Sequence edits in a minibinder designed against a DUF2513 domain-containing protein

The target is a DUF2513 domain-containing protein.

Target sequence: MAKTNIERFDEMSADILAHLYEAFPVHTGVSPRTAGLAEVEILDYDPVTGTSETAGERDPETDFFEATLAWLVQSGFVLRKDNGHFSCTYVLTSLGLQALKHVPKPSLGSETLGEKLSTATKSGAKEMAKEALNQALSIGMRVLTKSTEL

Starting binder sequence: GPSEERKQRLKENIEYYQEFIQDQYDDKKEQFELNPGRKSEEFAELLEELYELAEELDKIDPDDVDNFEDIYEVVRKIMKDFLKVLNKLERQ

All structures described here, and all gains, losses and unchanged outcomes, come from computation rather than measurement.

Trial 1 makes the edit E90T in helix 3 of the starting binder, the initial template, where Glu90 hydrogen-bonds to target Ser31. The variant is expected to be a weaker binder and is set aside. It has no reliable modelled pose, so the cause is uncertain, although threonine may be too short to reach the serine.

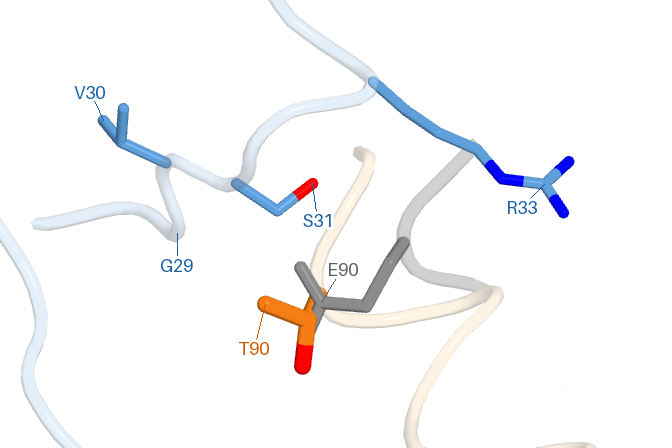
E90T near target Gly29, Val30, Ser31 and Arg33, with the old side chain gray, the new one orange and target residues blue. These views use one predicted model apiece and draw its polar contacts as dashes; the discussion ignores those that don't recur across predictions.

Trial 2 combines F20M/N87L. Binder Phe20, in helix 1, packs against target Phe86, while Asn87, in helix 3, only grazes target Arg33, Glu39, Val40 and Ile42. The pair is predicted to be harmless but brings no gain, so the template stays. Met20 keeps the Phe86 contact and Leu87 meets target Ile42. Binder Glu90 loses its bond to Ser31, suggesting that this bond is dispensable or offset by new contacts, including those to target His85.

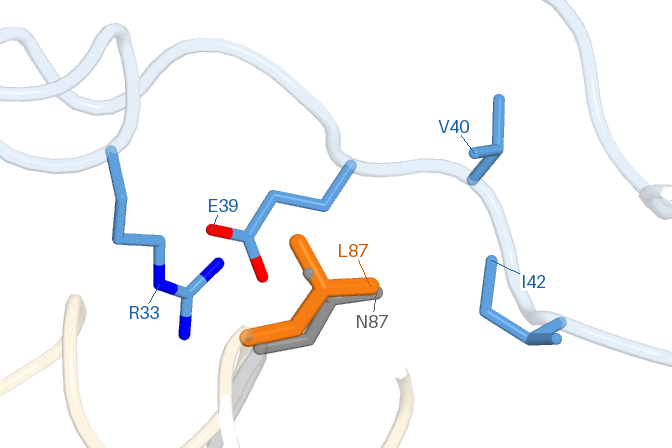
N87L beside target Arg33, Glu39, Val40 and Ile42.

Trial 3 replaces the same loosely engaged Asn87 through N87R. The predicted effect is negative, and the edit is dropped. Arg87 lies against target Glu39 and Ile42 and hydrogen-bonds to the Val40 backbone. In helix 1, however, binder Asp27 loses its bond to target Ser87, and Glu19 and Gln24 leave target Phe86. Accommodating the long side chain may disturb the fit elsewhere.

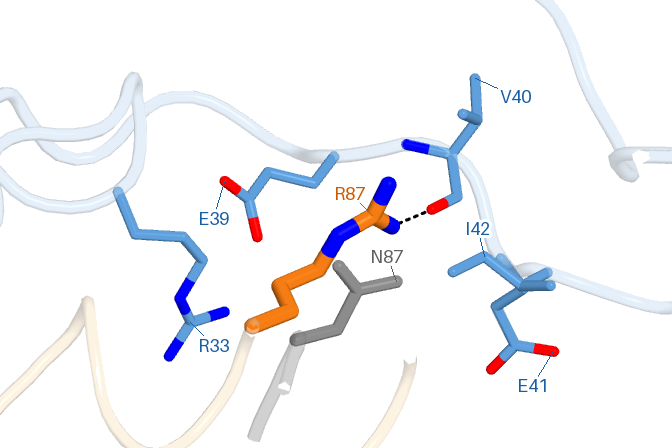
N87R with target Arg33, Glu39, Val40, Glu41 and Ile42.

Trial 4 tests D27R/R76V. Binder Asp27 hydrogen-bonds to target Ser87, and Arg76, in helix 3, forms a salt bridge with target Asp44 and rests on Pro47. The modelled interaction gets much weaker, and neither edit is kept. No dependable pose emerges. Valine cannot preserve the salt bridge, but the charge reversal at position 27 could equally be responsible.

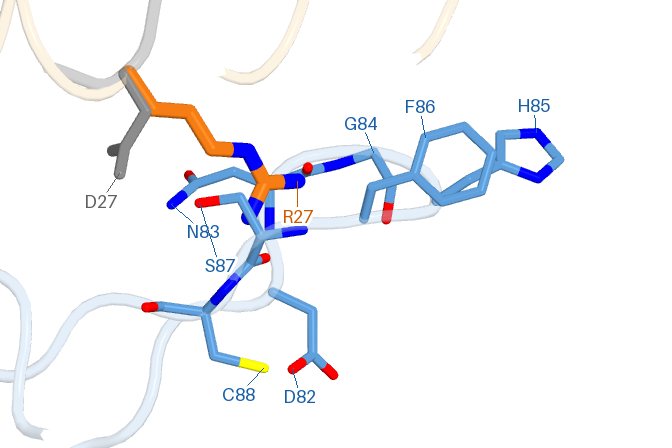
D27R, overlaid on the earlier design's pose, near target Asn83, His85, Phe86 and Ser87.

In trial 5, Y16E/E90Q alters binder Tyr16, which packs against target Phe86 from helix 1, and Glu90, the partner of target Ser31. This variant is expected to be a weaker binder, so the template is unchanged. Its placement on the target is uncertain. Exchanging an aromatic ring for a charge beside phenylalanine may be costly, though the two edits cannot be separated.

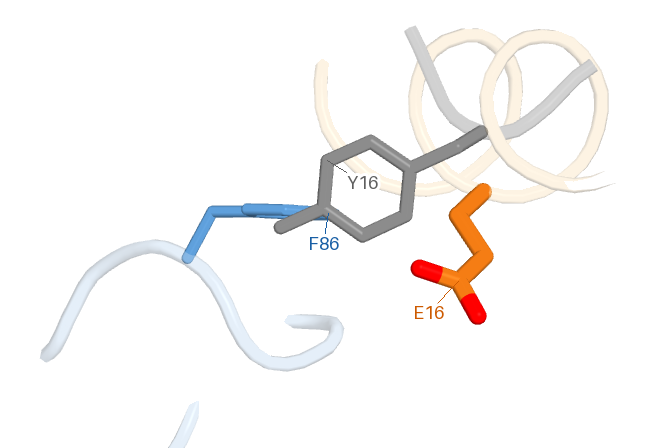
Y16E next to target Phe86.

Trial 6 introduces D27L alone, removing the binder carboxylate that bonds to target Ser87. The edit is predicted to be helpful, and the variant becomes the template. Leu27 packs against target Asn83, while binder Tyr16, Glu19 and Phe20 all switch from target Phe86 to His85. Leucine probably pays less than aspartate for leaving water, and the new arrangement against the His85 loop may also contribute.

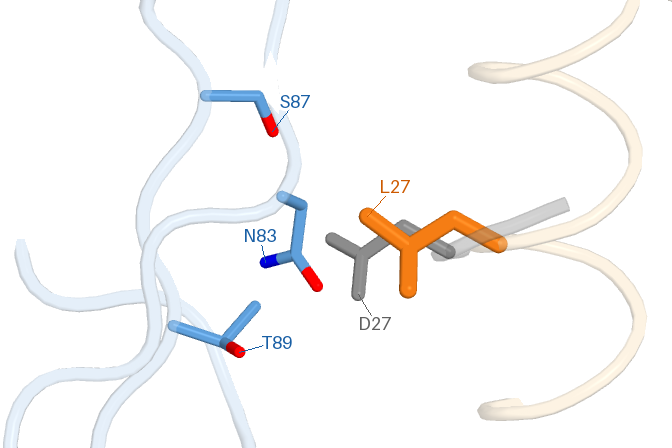
D27L among target Asn83, Ser87 and Thr89.

Trial 7 makes two edits in helix 1, L10K/F20L. Binder Leu10 contacts target Pro47 and Val48, and Phe20 now lies against His85. The predicted effect is strongly negative, and both are discarded. Without a trustworthy pose, the explanation is tentative: lysine brings a charge to a nonpolar patch, and leucine offers His85 less surface than a ring does.

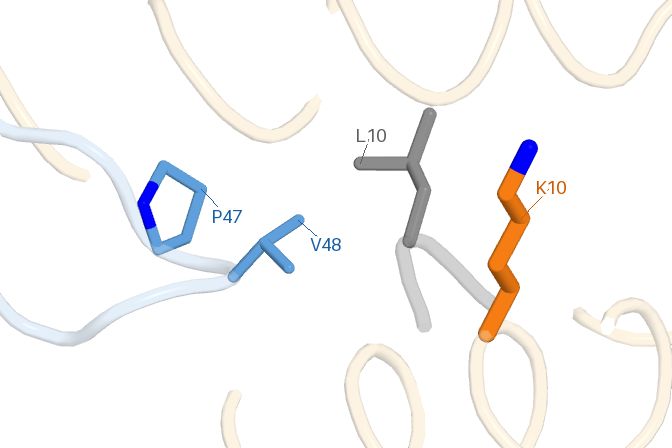
L10K beside target Pro47 and Val48.

Trial 8, Q24N, shortens binder Gln24, which in this template hydrogen-bonds to target Ser87. The modelled interaction stays about the same, and glutamine is retained. Asn24 makes no persistent contact with the target, suggesting that the bond adds little, perhaps because water can replace it.

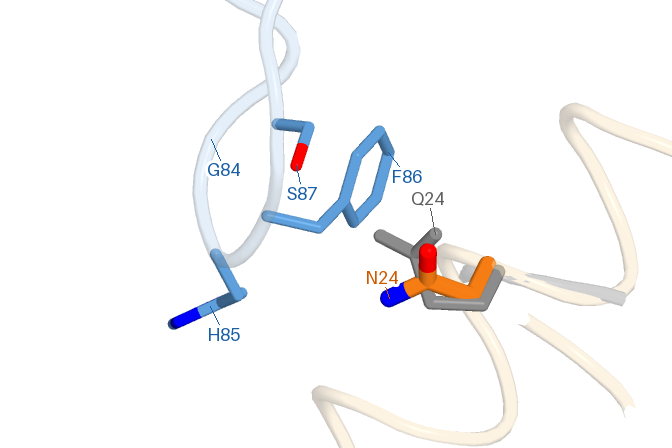
Q24N near target Gly84, His85, Phe86 and Ser87.

Trial 9 tests Y72L in helix 3. Binder Tyr72 hydrogen-bonds to target Asp46 and packs against Pro47 and Val48. The edit is predicted to be harmful and is not adopted. Leu72 keeps only the Pro47 contact, and a new bond from binder Arg76 to the target Tyr45 backbone apparently fails to compensate. Tyrosine seems suited here because its ring covers nonpolar residues while its hydroxyl can reach the aspartate.

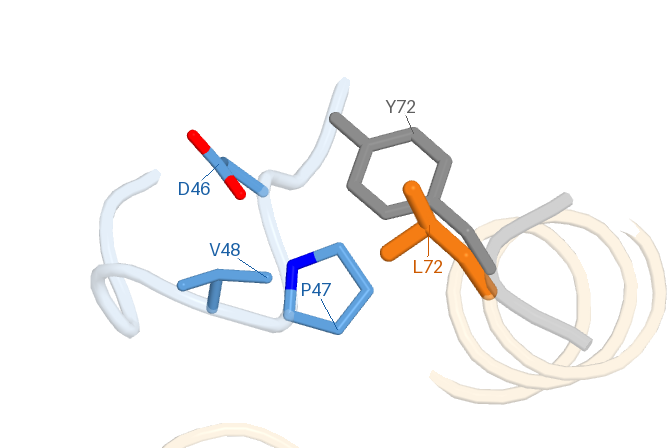
Y72L with target Asp46, Pro47 and Val48.

Trial 10 applies R9M to helix 1, where binder Arg9 leans on target Val48. The predicted effect is neutral, leaving the template as it is. Met9 preserves the contact, and binder Phe68 also reaches Val48. The nonpolar stem of the side chain probably matters more here than its charge.

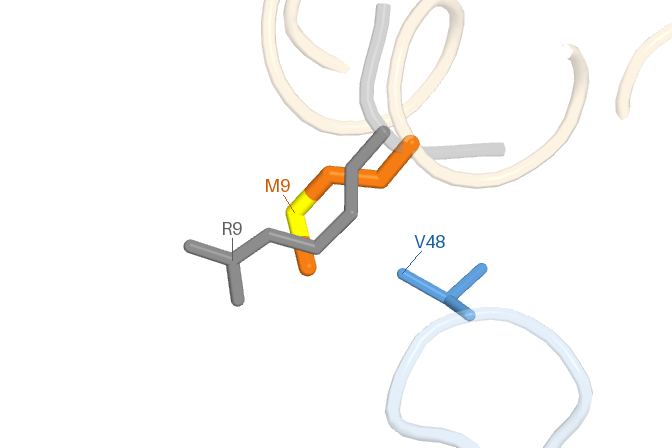
R9M next to target Val48.

In trial 11, F20W enlarges the binder ring that lies against target His85. The variant is expected to be a stronger binder and takes over as the template. Trp20 still contacts His85, and binder Phe68 gains a contact with target Val48. Since the latter also appeared in the neutral trial 10, broader coverage of the histidine by the indole is the likelier explanation.

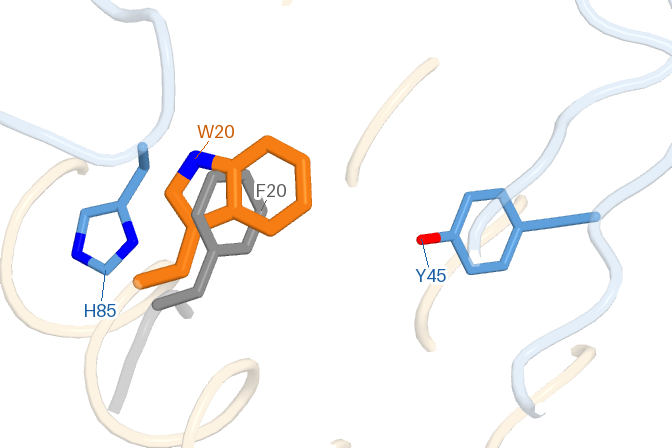
F20W with target Tyr45 and His85.

Trial 12 pairs R6I/L83S. Binder Arg6, in helix 1, touches target Val48, and Leu83, in helix 3, packs against target Ile42 and Tyr45. The modelled interaction gets far weaker, and the pair is rejected. Ile6 maintains the Val48 contact, but Ser83 scarcely reaches Ile42 and loses Tyr45. Other contacts also go, including a bond from binder Tyr16 to target His85. Lost hydrophobic packing at position 83 is the more plausible cause, although neither edit is tested alone.

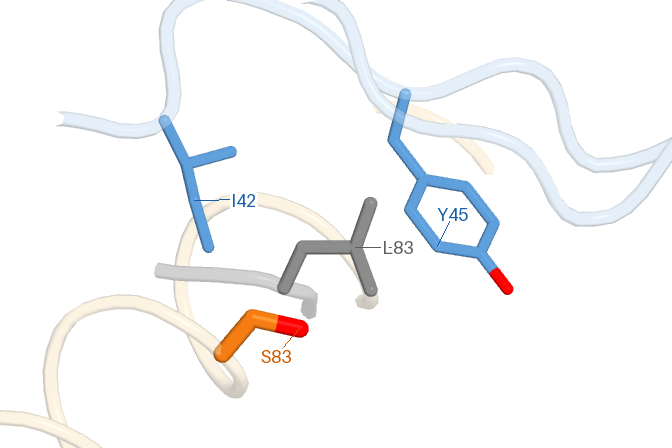
L83S beside target Ile42 and Tyr45.

Trial 13 makes K80R/N87Q in helix 3. Binder Lys80 lies along target Leu43 and Asp44, while Asn87 just brushes Val40 and Ile42. The predicted effect is positive, and both edits enter the template. Arg80 keeps the lysine's partners, and Gln87 hydrogen-bonds to the target Val40 backbone. Glutamine may supply the necessary reach without arginine's bulk and charge. However, Arg87 made that bond too and fared worse, so the gain cannot be assigned to the bond or to either edit alone.

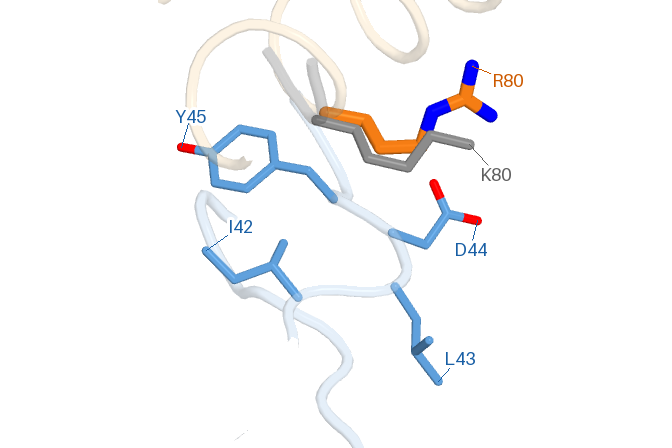
K80R along target Ile42, Leu43, Asp44 and Tyr45.

Trial 14 tests D23S in helix 1, where binder Asp23 both touches and hydrogen-bonds to target His85. The edit is predicted to be harmless, with no benefit, and is not carried forward. Ser23 is barely in range of target Asn83 and His85, and binder Tyr16 loses its bond to His85 and Glu19 its contact. These interactions appear individually inessential, or their loss is offset in some way.

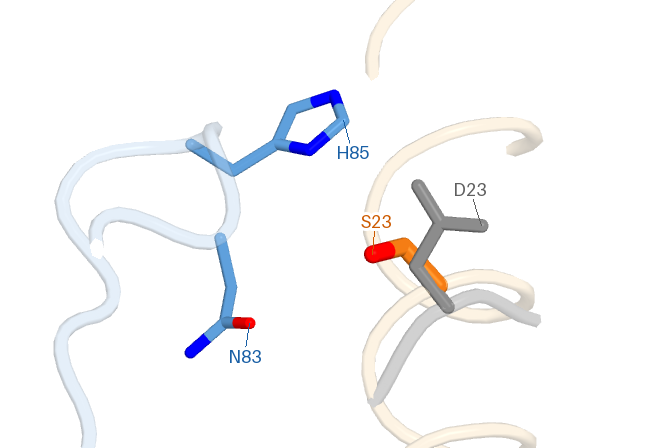
D23S near target Asn83 and His85.

Trial 15, E19Y, replaces binder Glu19, another helix 1 neighbor of target His85. The variant is expected to be a much weaker binder, so glutamate stays. Tyr19 still packs against His85, and the contacts do not explain the drop. Crowding by another ring or loss of the negative charge could be involved.

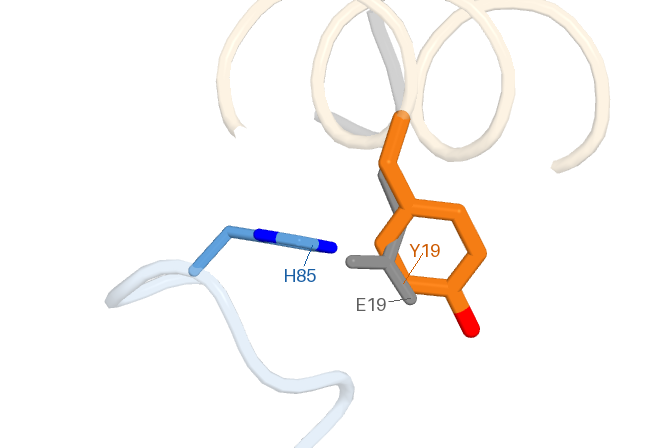
E19Y next to target His85.

Trial 16 makes R38K in a binder loop. Arg38 rests on target Glu22 and Ala23 and forms a salt bridge with Glu22. The modelled interaction is essentially unchanged, and the template is retained. Lys38 has no lasting target contact, which suggests that this salt bridge contributes little.

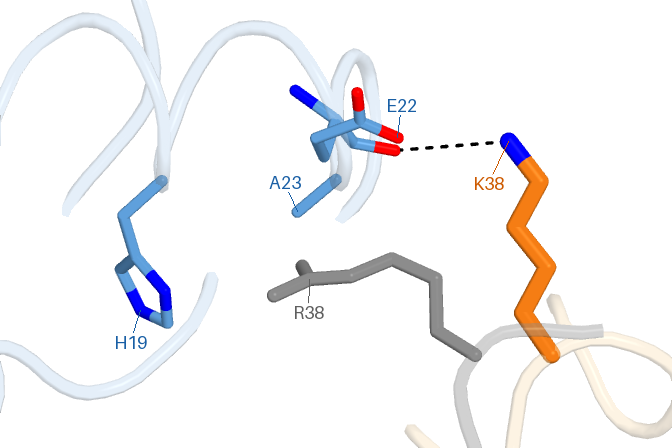
R38K near target His19, Glu22 and Ala23.

Trial 17 applies R9Q to binder Arg9, which contacts target Val48. The predicted effect is neutral, and the edit is not kept. Gln9 holds the same contact, supporting the inference that this position needs no charge. The salt bridge from binder Arg38 to target Glu22 disappears, again without evident cost.

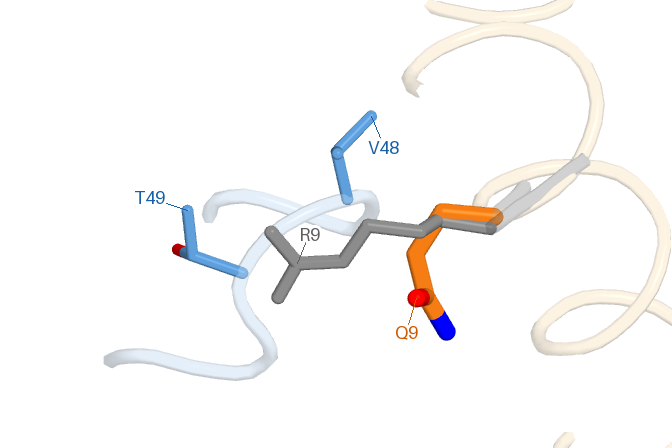
R9Q beside target Val48 and Thr49.

The best design is the template from trial 13, carrying F20W/D27L/K80R/N87Q. It has a confidently modelled interface and is expected to be a much stronger binder than the starting design.

Final binder sequence: GPSEERKQRLKENIEYYQEWIQDQYDLKKEQFELNPGRKSEEFAELLEELYELAEELDKIDPDDVDNFEDIYEVVRKIMRDFLKVLQKLERQ

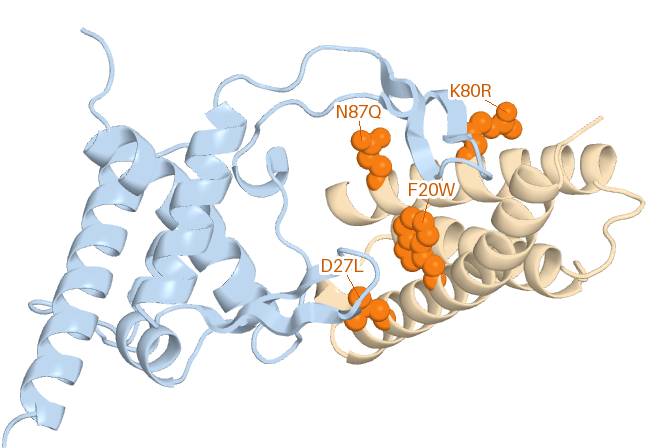
The final complex, with the target pale blue, the binder pale orange and side chains that differ from the start as orange spheres.

The predictions favor a binder that covers two main regions of this target. Along target Val40 to Val48, binder Tyr72 provides a ring for Pro47 and Val48 and a hydrogen bond to Asp46. Binder Asn13 and Tyr17 bond to the backbone there, though neither was varied. Results from paired edits suggest keeping hydrophobic side chains at binder positions 10 and 83, keeping Arg76 opposite target Asp44, and using Arg80 together with Gln87. Around target Asn83 to Thr89, the models prefer a large aromatic residue at binder position 20, against His85, and leucine over aspartate at position 27.

Binder positions 9, 23, 24 and 38 tolerate the replacements tried, so not every hydrogen bond or salt bridge appears necessary. The predictions disfavor tyrosine at binder position 19, leucine at 72, arginine at 87 and, in the starting design, threonine at 90. More tentatively, they argue against placing a charge on the target's Pro47 and Val48 patch at binder position 10, or a small polar residue opposite its Ile42 and Tyr45.